# Variants of a nanobody against anti-sigma F factor

The target is anti-sigma F factor from Fusobacteriaceae.

Target sequence: MRPNEVKITVSSSLENLSLIRAMVKTYLELHQVSQRDVFQLLSVVDELSTNVVEHGYEYRPGDIILEIQKSNDIIRLIVEDNGVGFDEEKLSKEEGGMGLFIARTIADDFKIEKKLNGTLFRVEKKVKEAE

Starting nanobody, numbered sequentially along the chain: ELQLVESGGGLVQAGGSLTVSCAASGFTLSEFILHWSRQAPGKERELVATISPEGRTYYADTVKGRFTISRDNAKNTLYLQMNSLKPEDTAMYYCARIDLGPKQTVYWGQGTQVTVSG

Backbone model:
């Protein structure tokens, strides 16, 4: 585990998404990330972690693994599941229109990596210091 | 009061170009994530393009390379420049503001109709 890296693993459920959100919010605030960047990154976390519950595990048991690290002015965020794989095209066309479009708009770098079992979402964003 | 008013829609021939506009009042639009969506008859609304406060843009694959989202901060106006229009682009076009606070809320305009013939 690298310095300043925090990792959380929770059981996949909609209720546990609030724990992930609370940890990320606290981490960002402790590292003096601007409030606008906090809200933007929390929205990315919400989209990705909800995707894990709904599409990765289809509401079945499994783990959501989230890692967050600030290095200089860059936030690196990883969201991982060991569920079913996914079709990137299908995810980007989901109803509501808010899915991956919002995450890609917020992120400076956004990558989706297929695993043998599951998916890894990798996000980087340059952030500003809180005033 | 927050308002988003789209304009500039109309009838255009296939292969043509059109720019639609969205005038914002009641807020500074460069402080929010903004987007254009469209809804064709009998279909669900789909995201077309987004722009962040930092100016980062993202496009649906169906319009990438043909459409450009931009904003004019002095006029508080969002634009969608549409080139190489196809009949499949026929839709009601909506601009929207996304609030990313504790709850995600979307504020929609009333839309402007774009019809691509022929």
């Amino acid at each position: 585990m690298r310095p300043n890296e925090v990792k959380i693993t929770v059981s996949s459920s909609l209720e546990n998404l609030s724990l992930i959100r609370a940890m990320v919010k606290t981490y960002l605030e402790l590292h003096q990330v601007s409030q606008r960047d906090v809200f933007q990154l929390l929205s990315v976390v919400d989209e990705l972690s909800t995707n894990v519950v709904e599409h990765g595990y289809e509401y079945r048991p499994g783990d959501i693994i989230l890692e967050i690290q600030k290095s200089n002015d860059i936030i690196r965020l990883i969201v991982e599941d060991n569920g079913v794989g996914f079709d990137e095209e299908k995810l980007s066309k989901e109803e509501g229109g808010m899915g991956l479009f919002i995450a890609r708009t917020i992120a400076d770098d956004f990558k989706i990596e297929k695993k043998l079992n599951g998916t890894l979402f990798r996000v980087e964003k340059k952030v500003k210091e809180a005033e | 009061e927050l308002q988003l008013v789209e304009s500039g829609g109309g009838l255009v021939q296939a292969g043509g170009s059109l720019t639609v506009s969205c005038a914002a009042s009641g807020f500074t639009l460069s402080e929010f994530i903004l987007h254009w969506s469209r809804q064709a008859p009998g279909k669900e609304r789909e995201l077309v393009a987004t722009i962040s406060p930092e100016g980062r843009t993202y496009y649906a694959d169906t319009v990438k390379g043909r459409f450009t989202i931009s904003r004019d901060n002095a006029k508080n106006t969002l634009y969608l420049q549409m080139n190489s229009l196809k009949p499949e682009d026929t839709a009601m076009y909506y601009c929207a503001r996304i609030d990313l606070g504790p709850k995600q809320t979307v504020y929609w305009g009333q839309g402007t109709q774009v019809t691509v013939s022929g």

All structures and effects on binding are computed rather than measured, and the predictions may be mistaken.

1. The mutant R56K/I98L/L100F leaves predicted affinity about the same, so the starting design remains the template. The binder's R56 forms a salt bridge with target D108, whereas K56 here makes hydrogen bonds to the backbone of target A107 and D108. Binder L98 meets target I102 as isoleucine does, and F100 extends the leucine's contact with target Q40 and S43 to F39, I102 and I106. The wider hydrophobic contact may be offset by the loss of the salt bridge and of a hydrogen bond from binder Y58 to target R104.

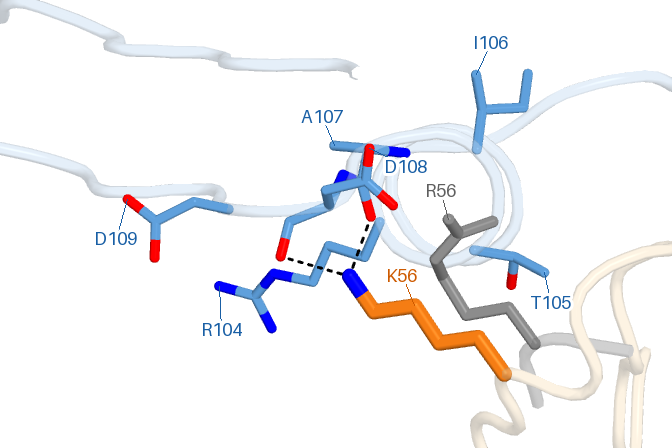
R56K beside target I106, A107 and D108, with the old side chain in gray, the new one in orange and target residues in blue. The close-ups each come from a single predicted structure, whose polar contacts are dashed; the text follows the consensus of the predictions, so the two can differ.

2. R56Y/G101W is predicted to diminish binding greatly. Tyrosine lacks the charge that pairs binder R56 with target D108, and tryptophan replaces a CDR3 glycine that has no lasting contact with the target. The mutant cannot be placed reliably on the target, so lost charge and a bulkier, less flexible loop are only possible explanations.

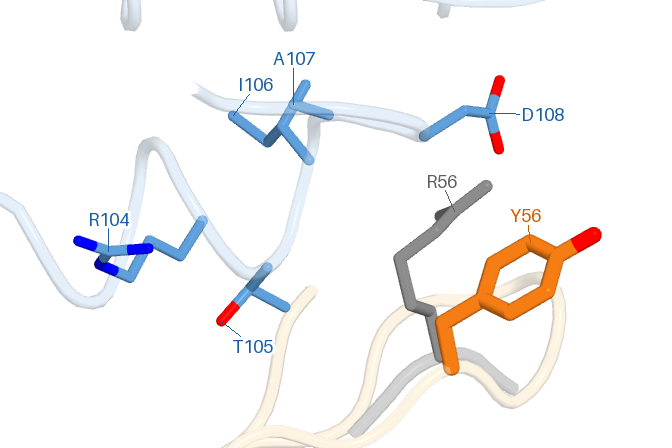
R56Y laid onto the template's pose, near target A107 and D108.

3. With I51Y/E54Q/V106W, predicted affinity decreases. In the template, E54 forms a salt bridge with target R36, which neutral glutamine cannot reproduce. Binder I51 and V106 only graze target T105 and M98, respectively, and there may be little room for aromatic rings. The new contacts are uncertain, and no single swap can be blamed.

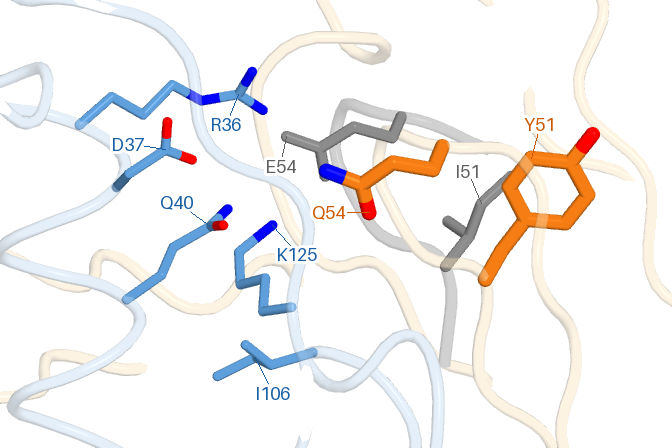
E54Q and I51Y with target R36, D37, Q40 and I106.

4. The single swap S52T is predicted to make the nanobody bind far more weakly. Binder S52 just brushes target T105, and threonine keeps its hydroxyl while adding only a methyl group. No dependable structure of the complex emerges, but the size of the loss suggests a tight space or a CDR2 conformation that needs a very small residue.

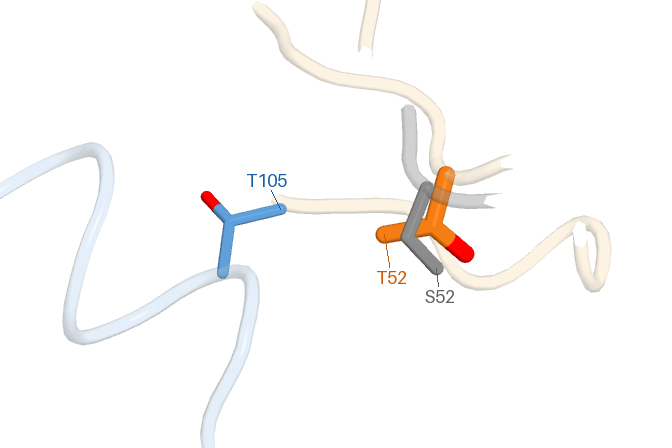
S52T next to target T105.

5. T50F/Y59E is predicted to bind more weakly than the template. Binder T50 rests against target T105 and hydrogen-bonds to it, while Y59 lies at the edge of target F101. Phenylalanine removes the threonine hydroxyl, and glutamate brings a charge near a nonpolar ring. Either could be costly, although the mutant's binding geometry is unresolved.

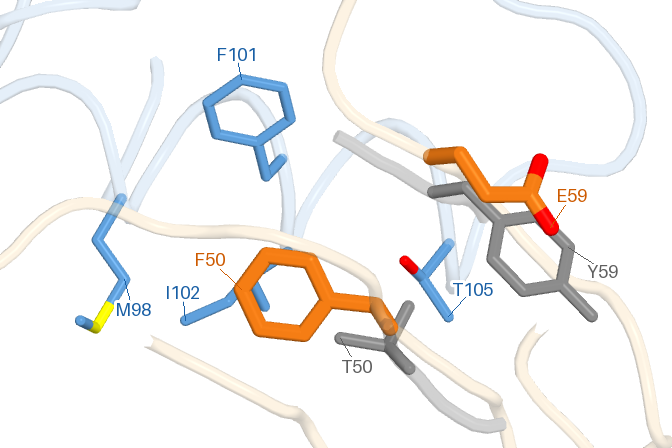
T50F and Y59E with target M98, F101, I102 and T105.

6. Predicted affinity decreases sharply for E54K/Y58D/G101M. Lysine puts a positive charge where the template's E54 pairs with target R36. Aspartate removes the ring of binder Y58, which lies against target F101 and R104, and methionine replaces the CDR3 glycine. Charge repulsion and lost aromatic contact are plausible causes, inferred from the template because the mutant's placement is uncertain.

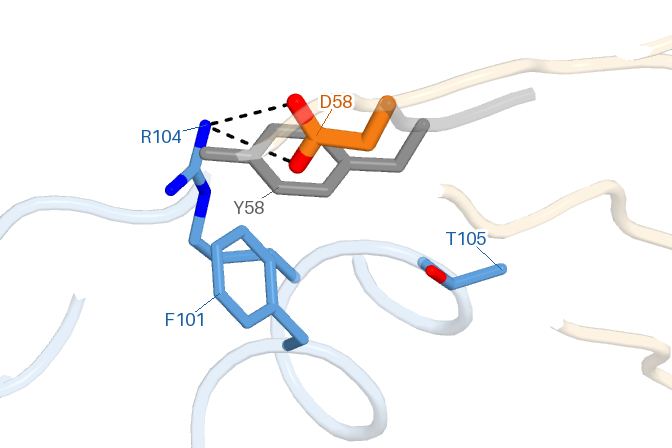
Y58D with target F101, R104 and T105.

7. The combination T50R/R56N/G101A is predicted to diminish binding severely. A long, charged arginine replaces the compact threonine facing target T105, asparagine gives up the salt bridge to target D108, and the binder's G101 gains a methyl group. Crowding at binder position 50 is a reasonable guess, but there is no trustworthy model of the new interface to confirm it.

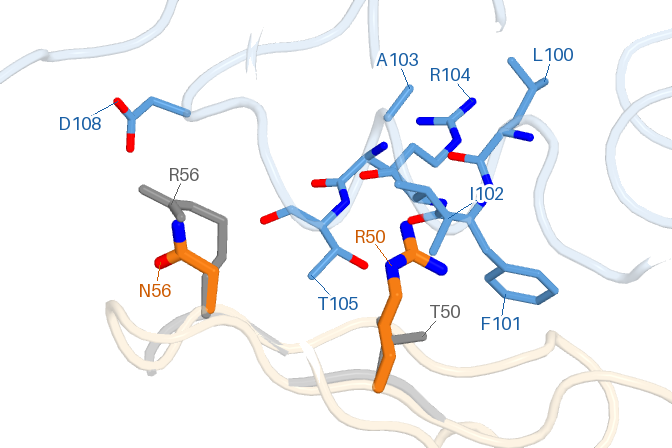
T50R and R56N superimposed on the template's pose, with target F101, T105 and D108.

8. R56N/I98L/V106A has little effect on predicted affinity and is not carried forward. Binder N56 cannot form the salt bridge, yet it hydrogen-bonds to target D108 and the backbone of A107. Binder L98 keeps the contact with target I102, A106 loses a marginal one with target M98, and P53 settles against target R36. Hydrogen bonding thus appears able to stand in for arginine's charge, which suggests that R56N alone does not explain the loss in mutant 7.

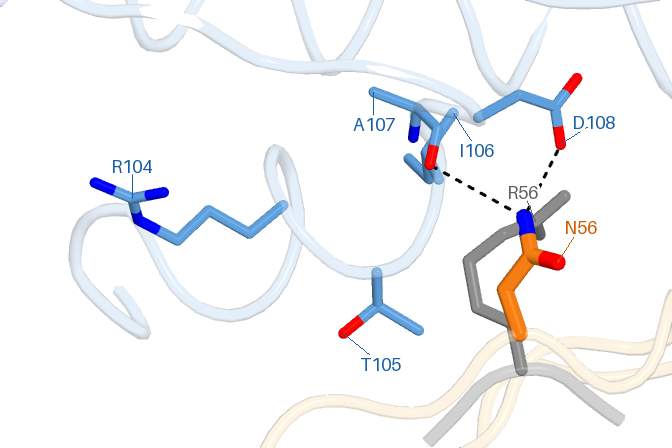
R56N beside target A107 and D108.

9. S52H is predicted to bind far more weakly. An imidazole ring replaces the small serine at the margin of target T105, and the complex can no longer be modelled with confidence. Since threonine and histidine can both form hydrogen bonds, their shared penalty points to size rather than a lack of polarity.

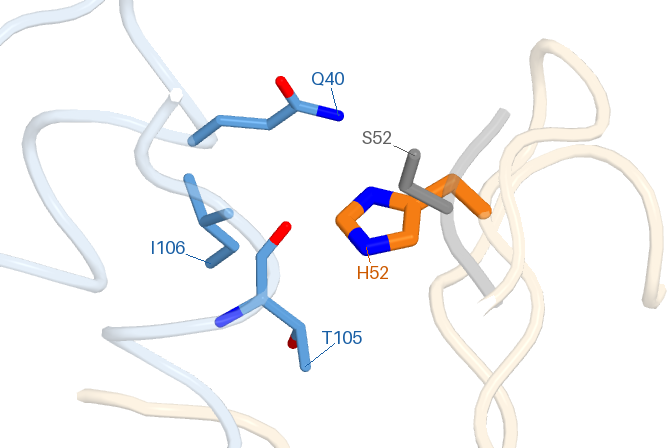
S52H with target Q40, T105 and I106.

10. The swaps T50Q/Y58M/Y59D are predicted to diminish binding. Glutamine is polar but may be too long to reproduce threonine's hydrogen bond to target T105. Methionine lacks the hydroxyl and flat ring that binder Y58 presents to target R104 and F101, and aspartate adds a charge nearby. With the mutant's orientation in doubt, these effects cannot be separated.

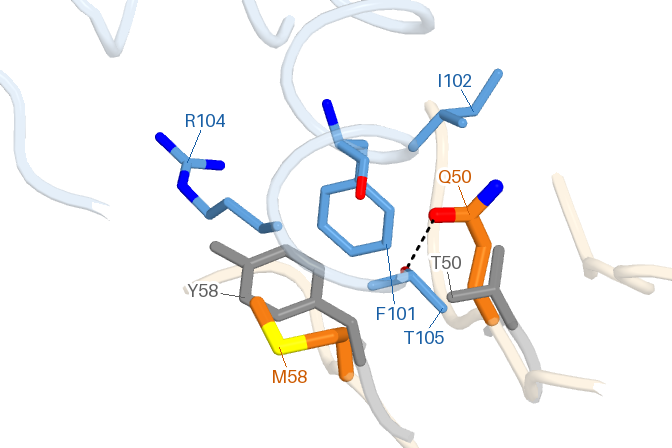
T50Q and Y58M with target F101, R104 and T105.

11. R56K on its own is predicted to boost binding, and this mutant becomes the template. Lysine retains the salt bridge with target D108, while the backbone hydrogen bond moves from target A107 to I106. The like charge of target K125 remains close, so relief of repulsion is an unlikely explanation. The smaller charged group may simply fit better at the end of this helix. The same swap brings no net gain in mutant 1, where it has companions and lacks the salt bridge.

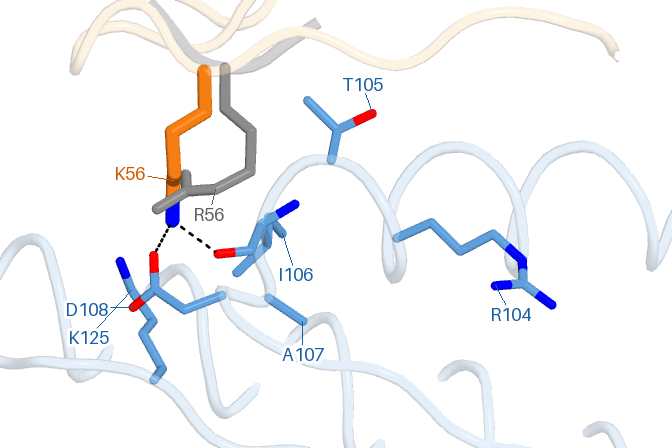
R56K with target I106, A107, D108 and K125.

12. For P53W/E54Q, predicted affinity decreases steeply. Binder P53 sits lightly against target R36 and Q40, and tryptophan both adds bulk and removes proline's restraint on the CDR2 backbone. Glutamine again forfeits the salt bridge to target R36. Loop distortion and lost charge may both contribute, though the modelled arrangement is too uncertain to tell.

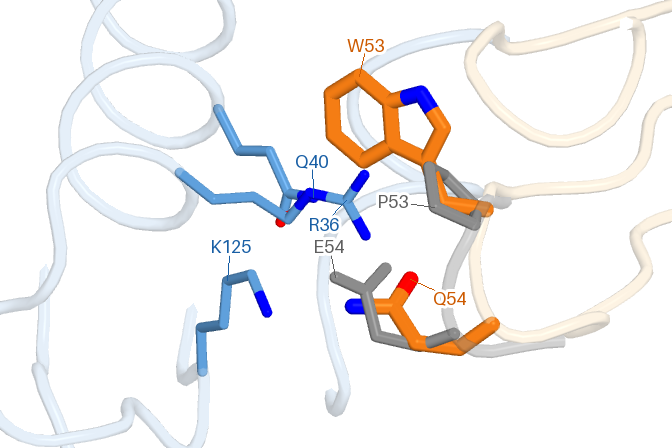
P53W and E54Q with target R36, Q40 and K125.

13. K56R/Y59F is predicted to bind more weakly. The restored arginine still pairs with target D108, but its backbone hydrogen bond returns from target I106 to A107. Binder F59 is as peripheral to target F101 as the tyrosine it replaces. Read alongside mutant 11, the result most likely reflects a preference for lysine over arginine.

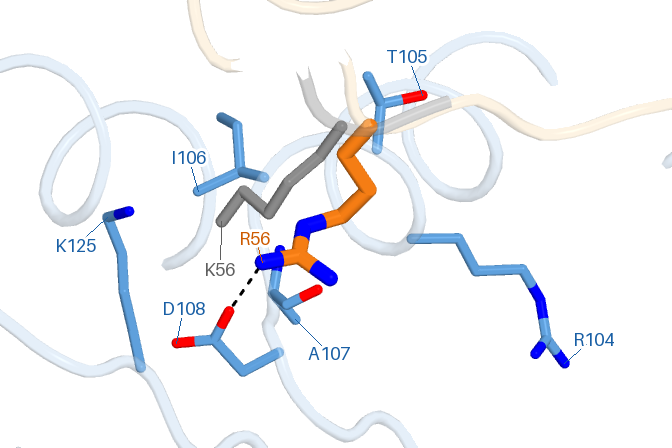
K56R beside target I106, A107, D108 and K125.

14. A large decrease in predicted affinity follows I33L/I51T/S52Y. Leucine reshapes the binder side chain that meets target I106, while the other swaps alter residues that skim target T105. The mutant has no well-defined position on the target. Tyrosine at binder position 52 is the leading suspect, because smaller replacements there are already very costly alone.

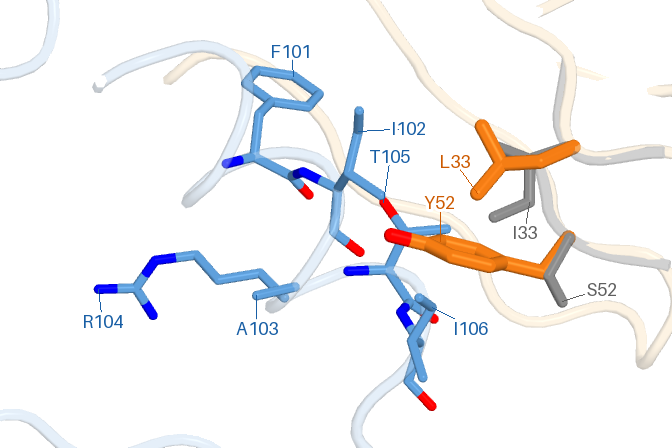
S52Y and I33L laid onto the template's pose, with target I102, T105 and I106.

15. I51V/Y58R/I98V is predicted to bind more tightly, and all three swaps pass into the template. Binder R58 still lies along target F101 and R104, but it loses tyrosine's hydrogen bond to R104 and contact with T105, and it brings like charges together. Binder V51 remains marginal to target T105, and V98 eases away from target I102, which binder I33 now reaches. Binder A60 loses touch with target F101. These contacts do not readily explain the gain, and no swap can be credited individually.

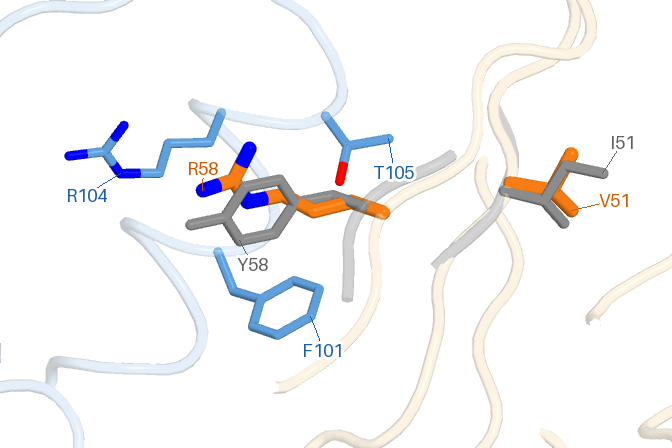
Y58R and I51V with target F101, R104 and T105.

16. I33E/T50S is predicted to diminish binding drastically. In the template, I33 covers the nonpolar target residues I102 and I106, while T50 contacts target F101 and hydrogen-bonds to T105. Serine keeps the hydroxyl but sheds a methyl group. Burying glutamate against isoleucines is probably the greater penalty, although the swaps are not tested separately and the new contacts are unknown.

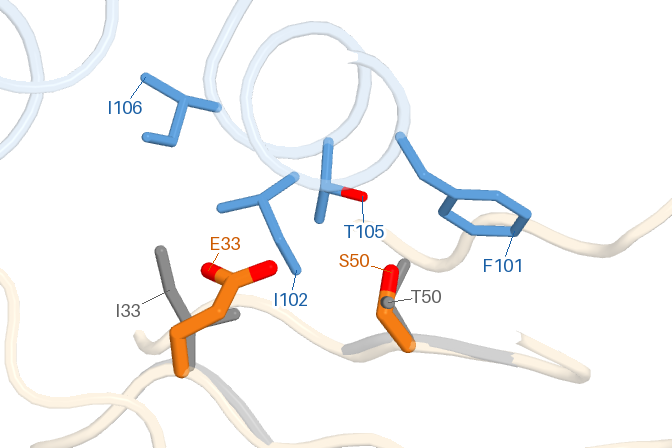
T50S and I33E overlaid on the template's pose, with target F101, I102, T105 and I106.

17. With E54W/K56Y, the nanobody is predicted to bind far more weakly. Uncharged aromatic rings replace the residues that form salt bridges with target R36 and D108. No reliable complex is obtained, but the loss is consistent with these charged patches favoring polar, complementary partners over added bulk.

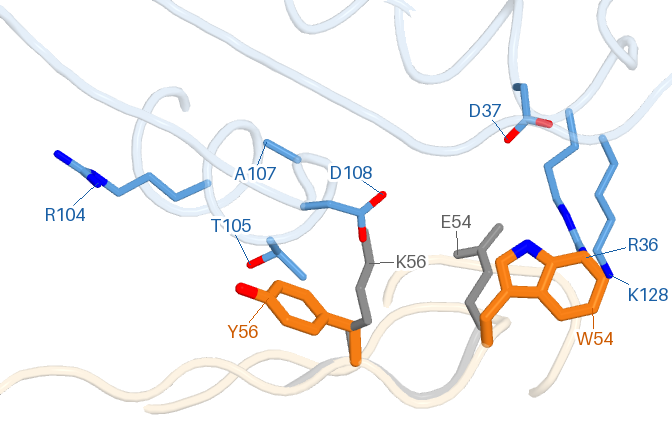
K56Y and E54W laid onto the template's pose, with target R36, D37, A107 and D108.

18. Predicted affinity increases with R58Y/Q104M, and both swaps are kept. The restored tyrosine regains its hydrogen bond to target R104 and its contact with T105, and removes the like-charge pairing. At binder position 104, a hydrogen bond to target S43 gives way to methionine resting on target M98 and G99. Binder H35 now meets target M98 and F101, and L47 reaches target G97, while binder T50 loses its hydrogen bond to target T105 and P53 its contact with target R36. Better nonpolar coverage and reduced repulsion may both contribute.

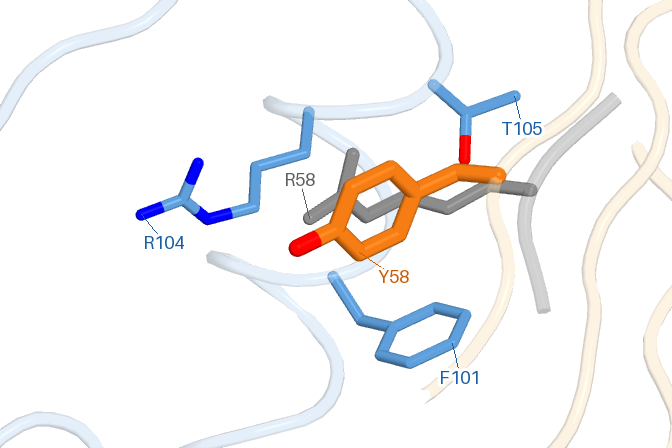
R58Y with target F101, R104 and T105.

Mutant 18 is the best design of the series. It differs from the start by I51V/R56K/I98V/Q104M and is predicted to bind far more tightly.

Final sequence: ELQLVESGGGLVQAGGSLTVSCAASGFTLSEFILHWSRQAPGKERELVATVSPEGKTYYADTVKGRFTISRDNAKNTLYLQMNSLKPEDTAMYYCARVDLGPKMTVYWGQGTQVTVSG

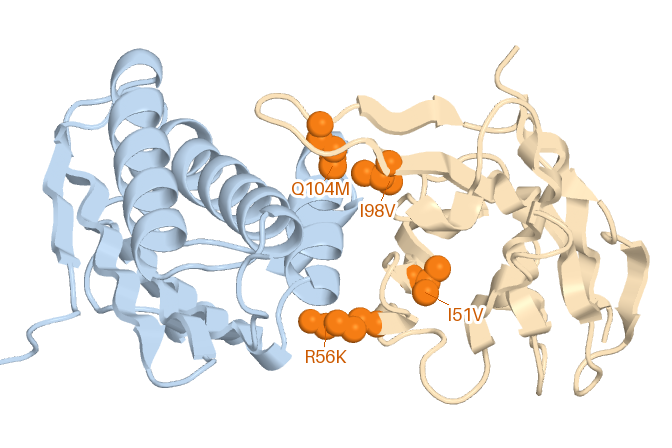
The whole final complex, with the target in pale blue, the binder in pale orange and the side chains that differ from the start as orange spheres.

The predictions favor a binder that covers the target helix from G97 to I106 with mostly nonpolar side chains. Binder I33, T50 and V98 gather around target I102, with I33 also reaching I106 and T50 reaching F101 and T105. Binder H35, L47, M104, V106 and W108 surround target M98, and binder L100 rests on F39, Q40 and S43 of another target helix. Tyrosine at binder position 58 offers both a ring for target F101 and a hydrogen bond for target R104, although arginine also appears there in an improved mutant.

Around this core, the predictions favor complementary charges: glutamate at binder position 54 for target R36, and lysine at position 56 for target D108. Lysine's advantage over arginine is shown by a single swap, whereas the case for glutamate rests on combined mutants.

The clearest thing to avoid is enlarging binder S52, despite its slight contact with the target. Combined mutants also argue, less directly, against a charge at binder position 33, large residues at 50, aromatic residues at 53, 54 or 56, acidic residues at 58 or 59, and replacement of the binder's G101. Overall, the predictions favor a compact CDR2 with matched charges, beside a close-fitting nonpolar surface for the helix.